# Editing a minibinder against a Thauera OmpR/PhoB-type domain

The target is an OmpR/PhoB-type domain-containing protein from Thauera.

Target sequence: MSFHLDLNTSTLSSSDGRNLKLPCEEALLLGQLARAPHTEFSSLALVAIVAPLGEDPELSRMHAHLYRLRQKLVALDRRMVIAPGQRLTYFYAGPAIHVTASCVGT

Starting minibinder, 80 residues: MSEEERYREMAEFFEERGGGDEELYKEFKEEAERRGLKSLEDAWDLAMEVLRKNGLSPAENFDKVMMLAFKYMVYRRARQ

Here is the predicted structure of the unmutated complex.
């Protein structure tokens, strides 16, 4: 089973033909986590990914996005795990996800 | 938003989603008080330790880790 996240369409797909459209915030979080599996990212680093530029980050909003994302991943494949690490960190500990991001222009 | 408001908001969020476990929280709180834990990071690490002690994987019980740590931070504030 292989998985692909297309950040241009916010779509997570599996080789068995399932597609899951994610909200933009969930796709960005998964993209960051999946590019470096087993790497612990601080909650502040993750908040920065989903916070609009110039707004104060909200820890509760980021955690709500992670909660919803985690539920969707487990429903797709129970091995797709976002796990808590030490000192308020998170990491992706599931099967490899190939992440594609478009580079517009150059 | 104040640090206390953030903790309360998170505790409420996870209580609404069924993250509560009164016996597990009681065990966690007793140990956190015994160690004199004051930071969210320390409470977070202890929450994972308590889950593992009770045969629960933190990875599978993500919402419980969140609930224990944030509920304790709200509790500490109320004691002051």
């Amino acid at each position: 089973m292989s998985f692909h996240l297309d950040l241009n369409t916010s779509t997570l797909s599996s080789s068995d033909g399932r597609n899951l459209k994610l909200p933009c915030e969930e796709a960005l979080l998964l993209g960051q986590l999946a590019r470096a599996p087993h790497t612990e990212f601080s909650s502040l680093a993750l908040v920065a990914i989903v916070a609009p530029l110039g707004e104060d980050p909200e820890l509760s909003r980021m955690h709500a996005h992670l909660y919803r994302l985690r539920q969707k991943l487990v429903a797709l494949d129970r091995r797709m795990v976002i796990a808590p690490g030490q000192r308020l960190t998170y990491f992706y500990a599931g099967p490899a996800i190939h992440v594609t991001a478009s580079c517009v222009g150059t | 938003m104040s640090e206390e408001e953030r903790y309360r908001e998170m505790a409420e969020f996870f209580e609404e989603r069924g993250g509560g476990d009164e016996e597990l929280y009681k065990e966690f709180k007793e140990e956190a008080e015994r160690r004199g834990l004051k930071s969210l990071e320390d409470a977070w690490d202890l929450a994972m330790e308590v889950l593992r002690k009770n045969g629960l994987s933190p990875a599978e019980n993500f919402d419980k880790v969140m609930m224990l740590a944030f509920k304790y931070m709200v509790y500490r504030r109320a004691r002051q």

Every structure and every effect on binding described here comes from computation, not experiment.

## 1. M48Y and M66H

The short version for M48Y with M66H: weaker predicted binding. In the starting design, the binder's Met48 (helix 3) lies against target Pro84, Gly85 and Gln86, and its Met66 (helix 4) against target His63. Stiff rings may fit less readily than flexible methionines, but the variant has no reliable pose to inspect. The start remains the working design.

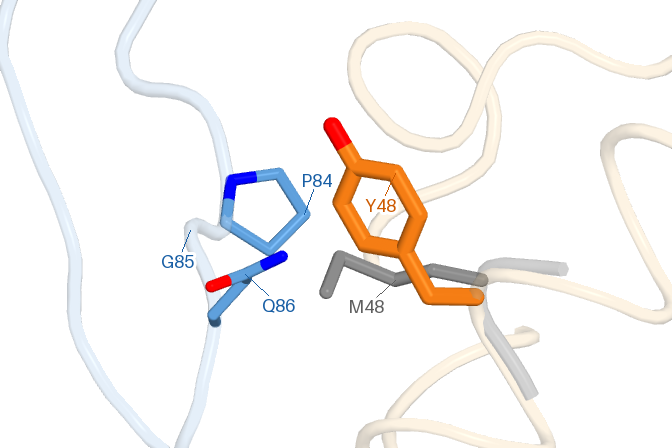
M48Y beside target Pro84, Gly85 and Gln86, with the old side chain gray, the new one orange and target residues blue. Throughout, dashed lines are the polar contacts of just the one model drawn; the description keeps to bonds found in a majority of the models.

## 2. W44I

The binder bearing W44I is predicted to fall far short of the working design. Its original Trp44, on helix 3, covers target Pro84, Arg87, Leu88 and Tyr90 and hydrogen-bonds to the Gly85 backbone. Isoleucine has neither a flat ring nor a hydrogen-bonding group, which may be why the complex cannot be modelled with confidence.

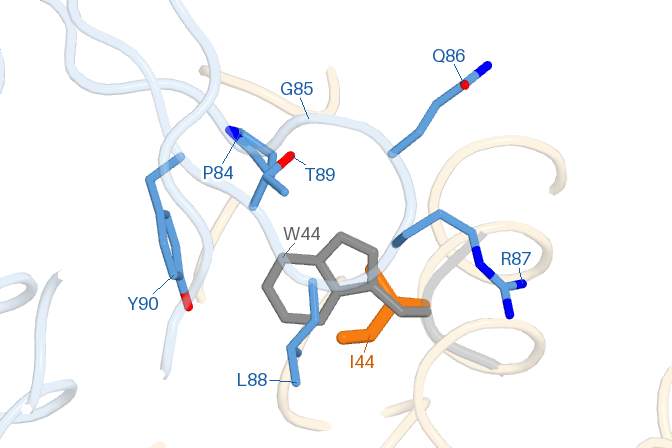
W44I, laid onto the earlier design's pose, with target Pro84 through Tyr90.

## 3. M10N and L40F

For M10N with L40F, the computed outcome is a loss of target engagement. The binder's Met10 (helix 1) rests on target Ser60 and His63, and its Leu40 (helix 3) on target Leu88. Asparagine shortens one side chain and phenylalanine enlarges the other; with the pose uncertain, I cannot say which matters.

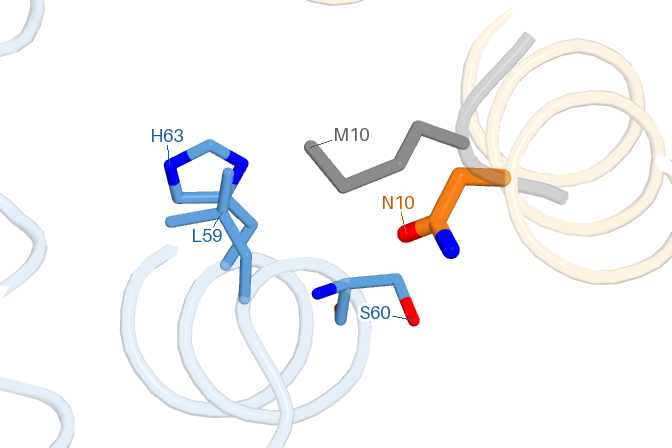
M10N near target Leu59, Ser60 and His63.

## 4. R17M and W44H

If R17M and W44H are introduced, predicted binding improves. On binder helix 1, Met17 keeps arginine's contact with target Tyr67 without the charge. His44 covers less than tryptophan did, but still meets target Leu88 and Tyr90, and now hydrogen-bonds to Tyr90 instead of Gly85.

At target Arg70, the salt bridge from binder Asp63 disappears and a bond from the binder's Ala59 backbone forms. The binder's Phe13 and Phe62 also reach target Arg68 and Tyr67, respectively. The edits share the credit, and both enter the working design.

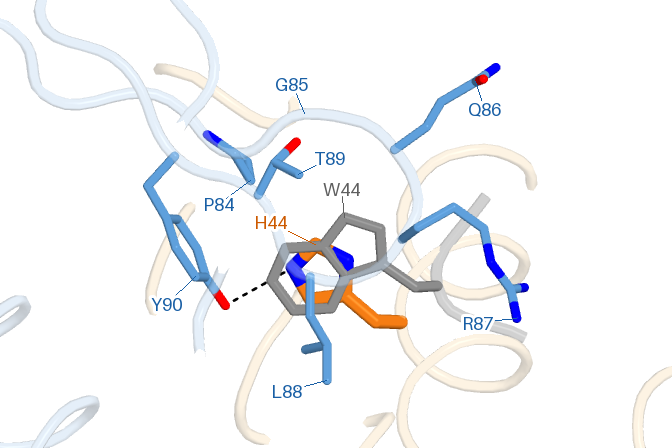
W44H with target Pro84 through Tyr90.

## 5. A59F

In short, A59F is expected to weaken binding. This binder loop residue keeps its backbone bond to target Arg70, and the new ring reaches target Ala83 and Phe91. However, binder Phe13 loses target Arg68, so the added bulk may shift the binder at a cost elsewhere.

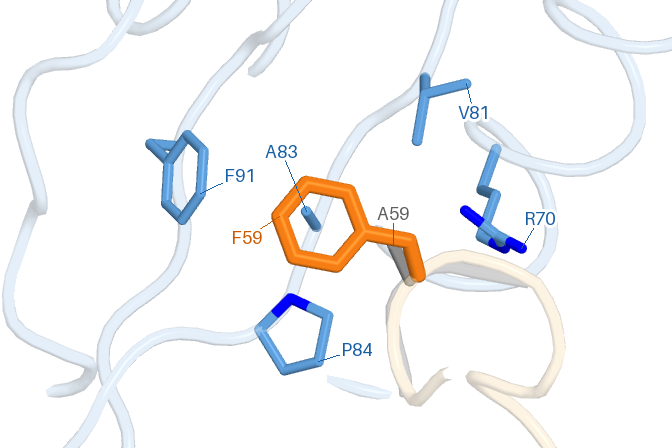
A59F among target Arg70, Val81, Ala83, Pro84 and Phe91.

## 6. F62L

The binder bearing F62L outperforms the working design in the prediction. On helix 4, leucine retains target Arg70 and Tyr90 and trades Tyr67 for Pro84, suggesting that a smaller hydrophobe seats better here. Binder Arg6 gains a salt bridge to target Asp56, binder Ala59 meets target Ala83, and the backbone bond to Arg70 passes to binder Glu60. F62L is kept.

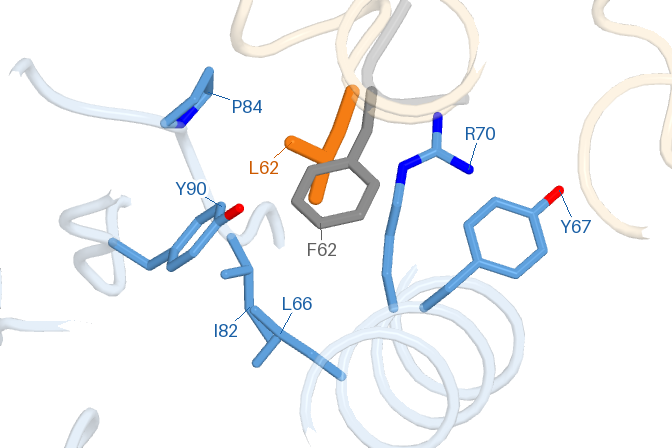
F62L among target Leu66, Tyr67, Arg70, Ile82, Pro84 and Tyr90.

## 7. D45E

The predicted effect of D45E on engagement is a loss. Asp45, on binder helix 3, holds target Arg87 through packing, a salt bridge and a hydrogen bond to its backbone. Glutamate keeps only the last of these, and binder Asp42 loses its own bridge to Arg87. Despite new packing from helix 4, one extra methylene seems to misplace the charge.

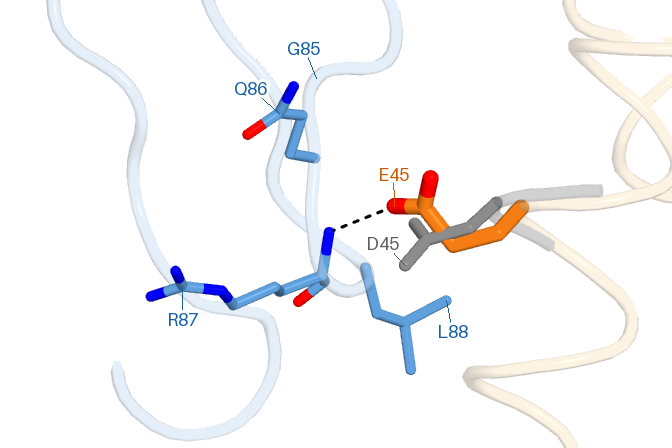
D45E beside target Gly85, Gln86, Arg87 and Leu88.

## 8. L40F and E60F

If L40F and E60F go in together, the computed verdict is severe impairment. Binder Phe40 still touches target Leu88, while Phe60, in the binder's loop, keeps the backbone bond to target Arg70 and adds Val81. But the binder's Arg6 loses its bridge to target Asp56, and its Asp45 stops packing on target Gln86 and Arg87. Either ring could be disturbing the fit.

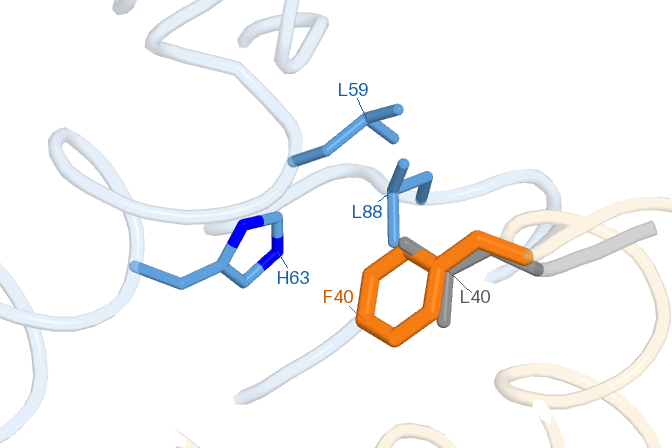
L40F near target Leu59, His63 and Leu88.

## 9. D45Y

The short version for D45Y: much weaker predicted binding. No dependable pose emerges. Tyrosine removes the binder carboxylate that pairs with target Arg87 and puts a large ring in its place, so both charge and shape are plausible causes.

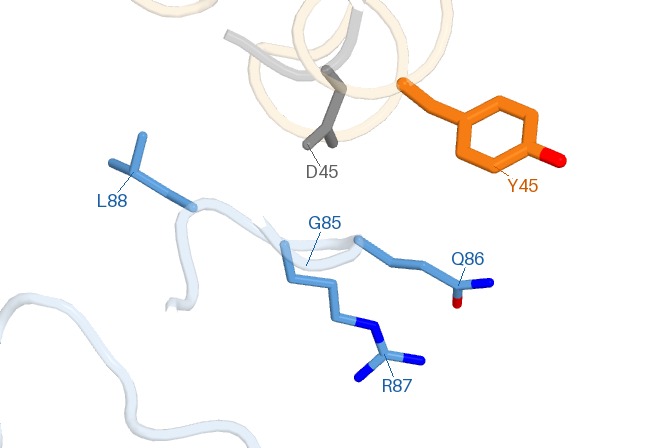
D45Y beside target Gly85 through Leu88.

## 10. D45S

With D45S, the binder is computed to perform far below the working design. Serine still hydrogen-bonds to the backbone of target Arg87, but the salt bridge and packing are gone, and binder His44 no longer packs against target Tyr90. The backbone bond alone is apparently not enough.

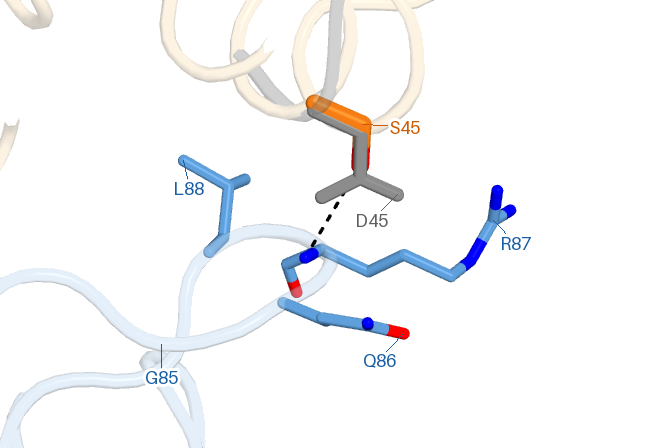
D45S beside target Gly85 through Leu88.

## 11. L62E

For engagement of the target, L62E is a predicted loss. Binder Glu62 stays against target Arg70 and Pro84 and hydrogen-bonds to Tyr90, but forms no salt bridge with the arginine. Binder His44 loses both its packing and its bond to Tyr90, and binder Arg6 its bridge to target Asp56. The carboxylate may compete with histidine while sitting poorly in a partly nonpolar site.

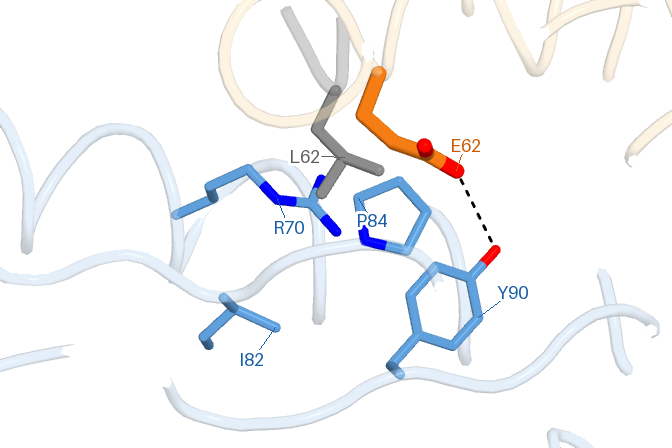
L62E among target Arg70, Ile82, Pro84 and Tyr90.

## 12. D63N

Introduce D63N, and the modelled verdict is improvement. Either side chain packs from binder helix 4 onto target Tyr67. Since the aspartate no longer pairs with target Arg70, a neutral amide is probably easier to place against that ring.

The binder's Leu62 gains target Tyr67, its Met48 gains Gln86, and its backbone bond to Arg70 returns to Ala59, though contacts from its Met10 to target His63 and Ala59 to target Ala83 lapse. D63N joins the working design.

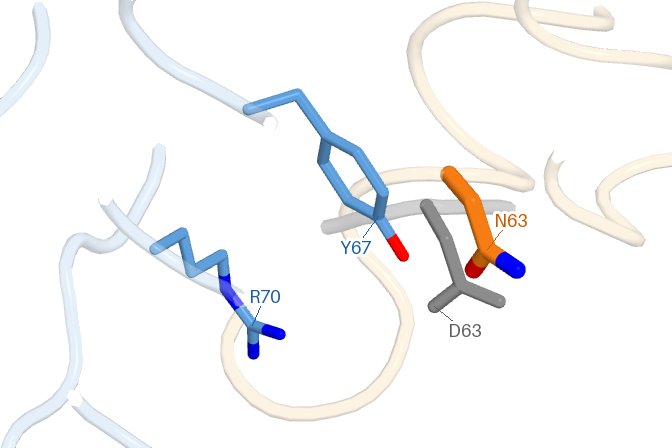
D63N with target Tyr67 and Arg70.

## 13. M10R and F28L

In brief, M10R with F28L gives better predicted binding. Where the binder's methionine only leaned on target Ser60, Arg10 hydrogen-bonds to the backbone of Leu59 and Ser60, although it comes near the like charge of target Arg61. Binder Arg6 and Phe14 gain packing on target Leu59 and His63, respectively, and binder Glu41 bridges to target Arg87.

Position 28, on binder helix 2, has no consistent target contact before or after. Arg10 is the more obvious explanation, but the edits are not tested apart, and both are carried forward.

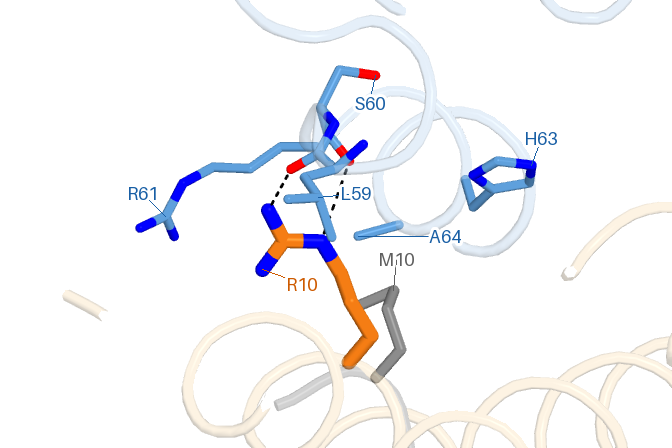
M10R near target Leu59, Ser60, Arg61, His63 and Ala64.

## 14. D45T and M48F

The binder carrying D45T and M48F is predicted to do far worse than the working design, and its placement is uncertain. Threonine cannot form a salt bridge with target Arg87, and phenylalanine is less adaptable than methionine over target Pro84 and Gly85. The other position 45 variants make the lost charge a suspect, without clearing Phe48.

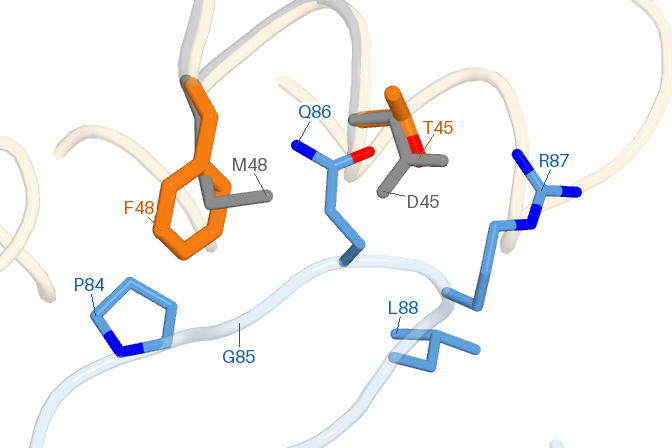
M48F and D45T, laid onto the earlier design's pose, with target Pro84 through Leu88.

## 15. E9Y and L40R

The computed outcome of E9Y with L40R is a large loss of engagement, with no trustworthy pose. Glu9, on binder helix 1, only grazes target Arg61, whereas binder Leu40 rests on target Leu88. Arginine would bring charge to that nonpolar contact, close to target Arg87, though the tyrosine may contribute too.

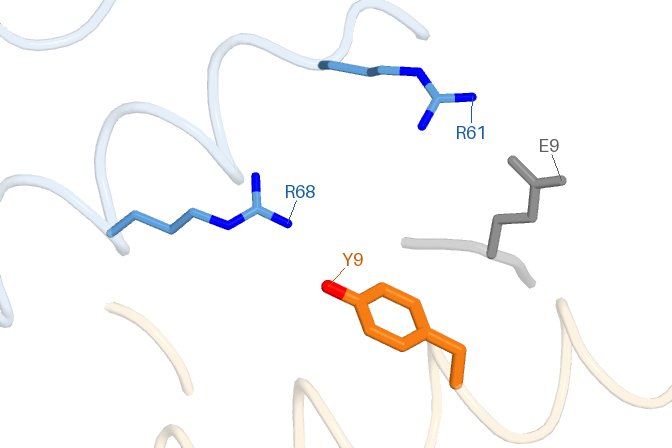
E9Y, laid onto the earlier design's pose, with target Arg61 and Arg68.

## 16. R6L and L40H

If R6L and L40H are made, predicted binding suffers badly. Arg6, on binder helix 1, now bridges to target Glu55 and both packs against Leu59 and bonds to its backbone; leucine merely brushes target Glu58. Binder His40 still meets target Leu88. A few contacts appear elsewhere, but the links from binder Phe13, Glu41 and His44 to target Tyr67, Arg87 and Tyr90, respectively, weaken. Losing the arginine is a plausible cause, though not an isolated one.

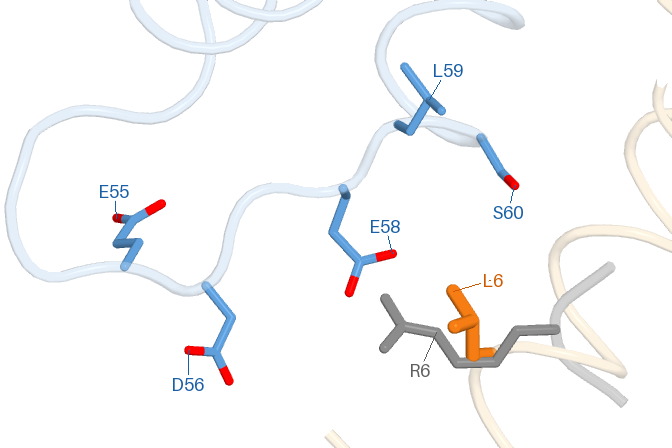
R6L near target Glu55, Asp56, Glu58, Leu59 and Ser60.

## 17. N63D

The short version for N63D: binding is expected to weaken. Aspartate still touches target Tyr67, but binder Leu62 loses that ring, and the backbone bond to target Arg70 moves back to binder Glu60. This reversal supports a preference for the neutral side chain.

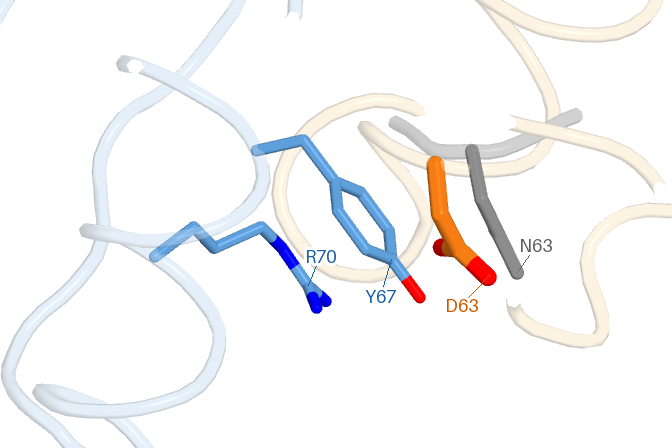
N63D with target Tyr67 and Arg70.

## 18. E41K and A59E

The binder bearing E41K and A59E falls far behind the working design in the prediction. On its helix 3, lysine replaces a salt-bridge partner of target Arg87 with a like charge; glutamate enlarges and charges the loop residue whose backbone holds target Arg70. Repulsion is plausible, but there is no reliable pose to confirm it.

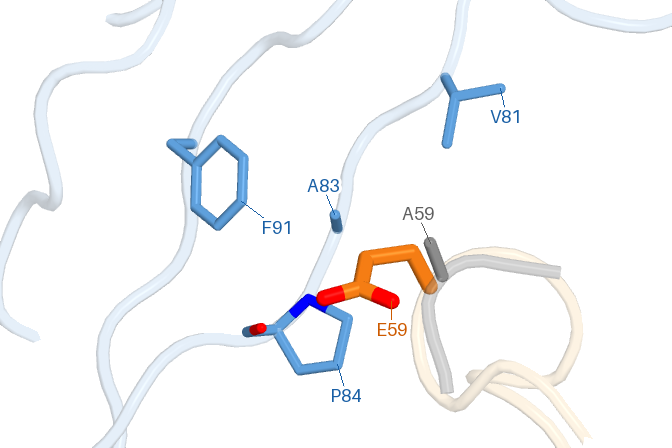
A59E, laid onto the earlier design's pose, with target Val81, Ala83, Pro84 and Phe91.

## 19. D45E

On the current working design, the predicted outcome of D45E is a large loss. Binder Glu45 again keeps the bond to the backbone of target Arg87 but gives up the salt bridge and packing. In two backgrounds, then, matching the charge fails to replace aspartate's geometry.

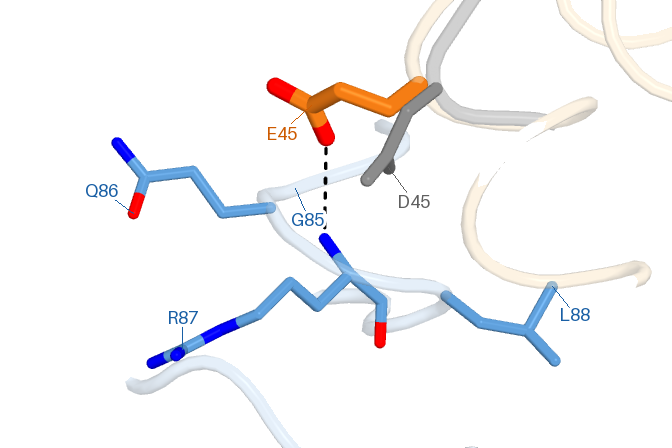
D45E beside target Gly85, Gln86, Arg87 and Leu88.

## The final design

The best design is variant 13, carrying M10R, R17M, F28L, W44H, F62L and D63N. It is predicted to bind far better than the start, with a confidently modelled interface.

Final sequence: MSEEERYRERAEFFEEMGGGDEELYKELKEEAERRGLKSLEDAHDLAMEVLRKNGLSPAENLNKVMMLAFKYMVYRRARQ

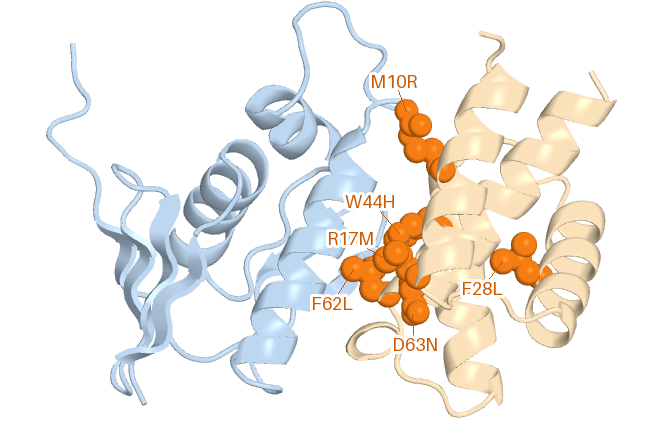
The final complex, target pale blue and binder pale orange, with side chains that differ from the start as orange spheres.

## What this target wants

The predictions favor an acidic cluster on binder helix 3, where Glu41, Asp42 and Asp45 all pair with target Arg87. Position 45 has the clearest requirement: longer, smaller and aromatic replacements for aspartate all fare worse. Alongside, binder Leu40 and Met48 cover target Leu88 and Pro84, and every variant changing either loses, though always with a second edit. Position 44 appears to need a ring that can hydrogen-bond, such as histidine against target Tyr90.

On binder helix 1, the models favor arginines at 6 and 10 to reach the target loop from Glu55 to Ser60, with hydrophobic Phe13, Phe14 and Met17 around target Tyr67. On helix 4, they prefer leucine at 62 and neutral asparagine at 63, with a small residue at loop position 59, whose backbone meets target Arg70.

The changes to avoid, on these predictions, are disrupting the acids around target Arg87, putting a carboxylate at binder position 62 or 63, and adding bulk to the binder's loop just to gain contacts.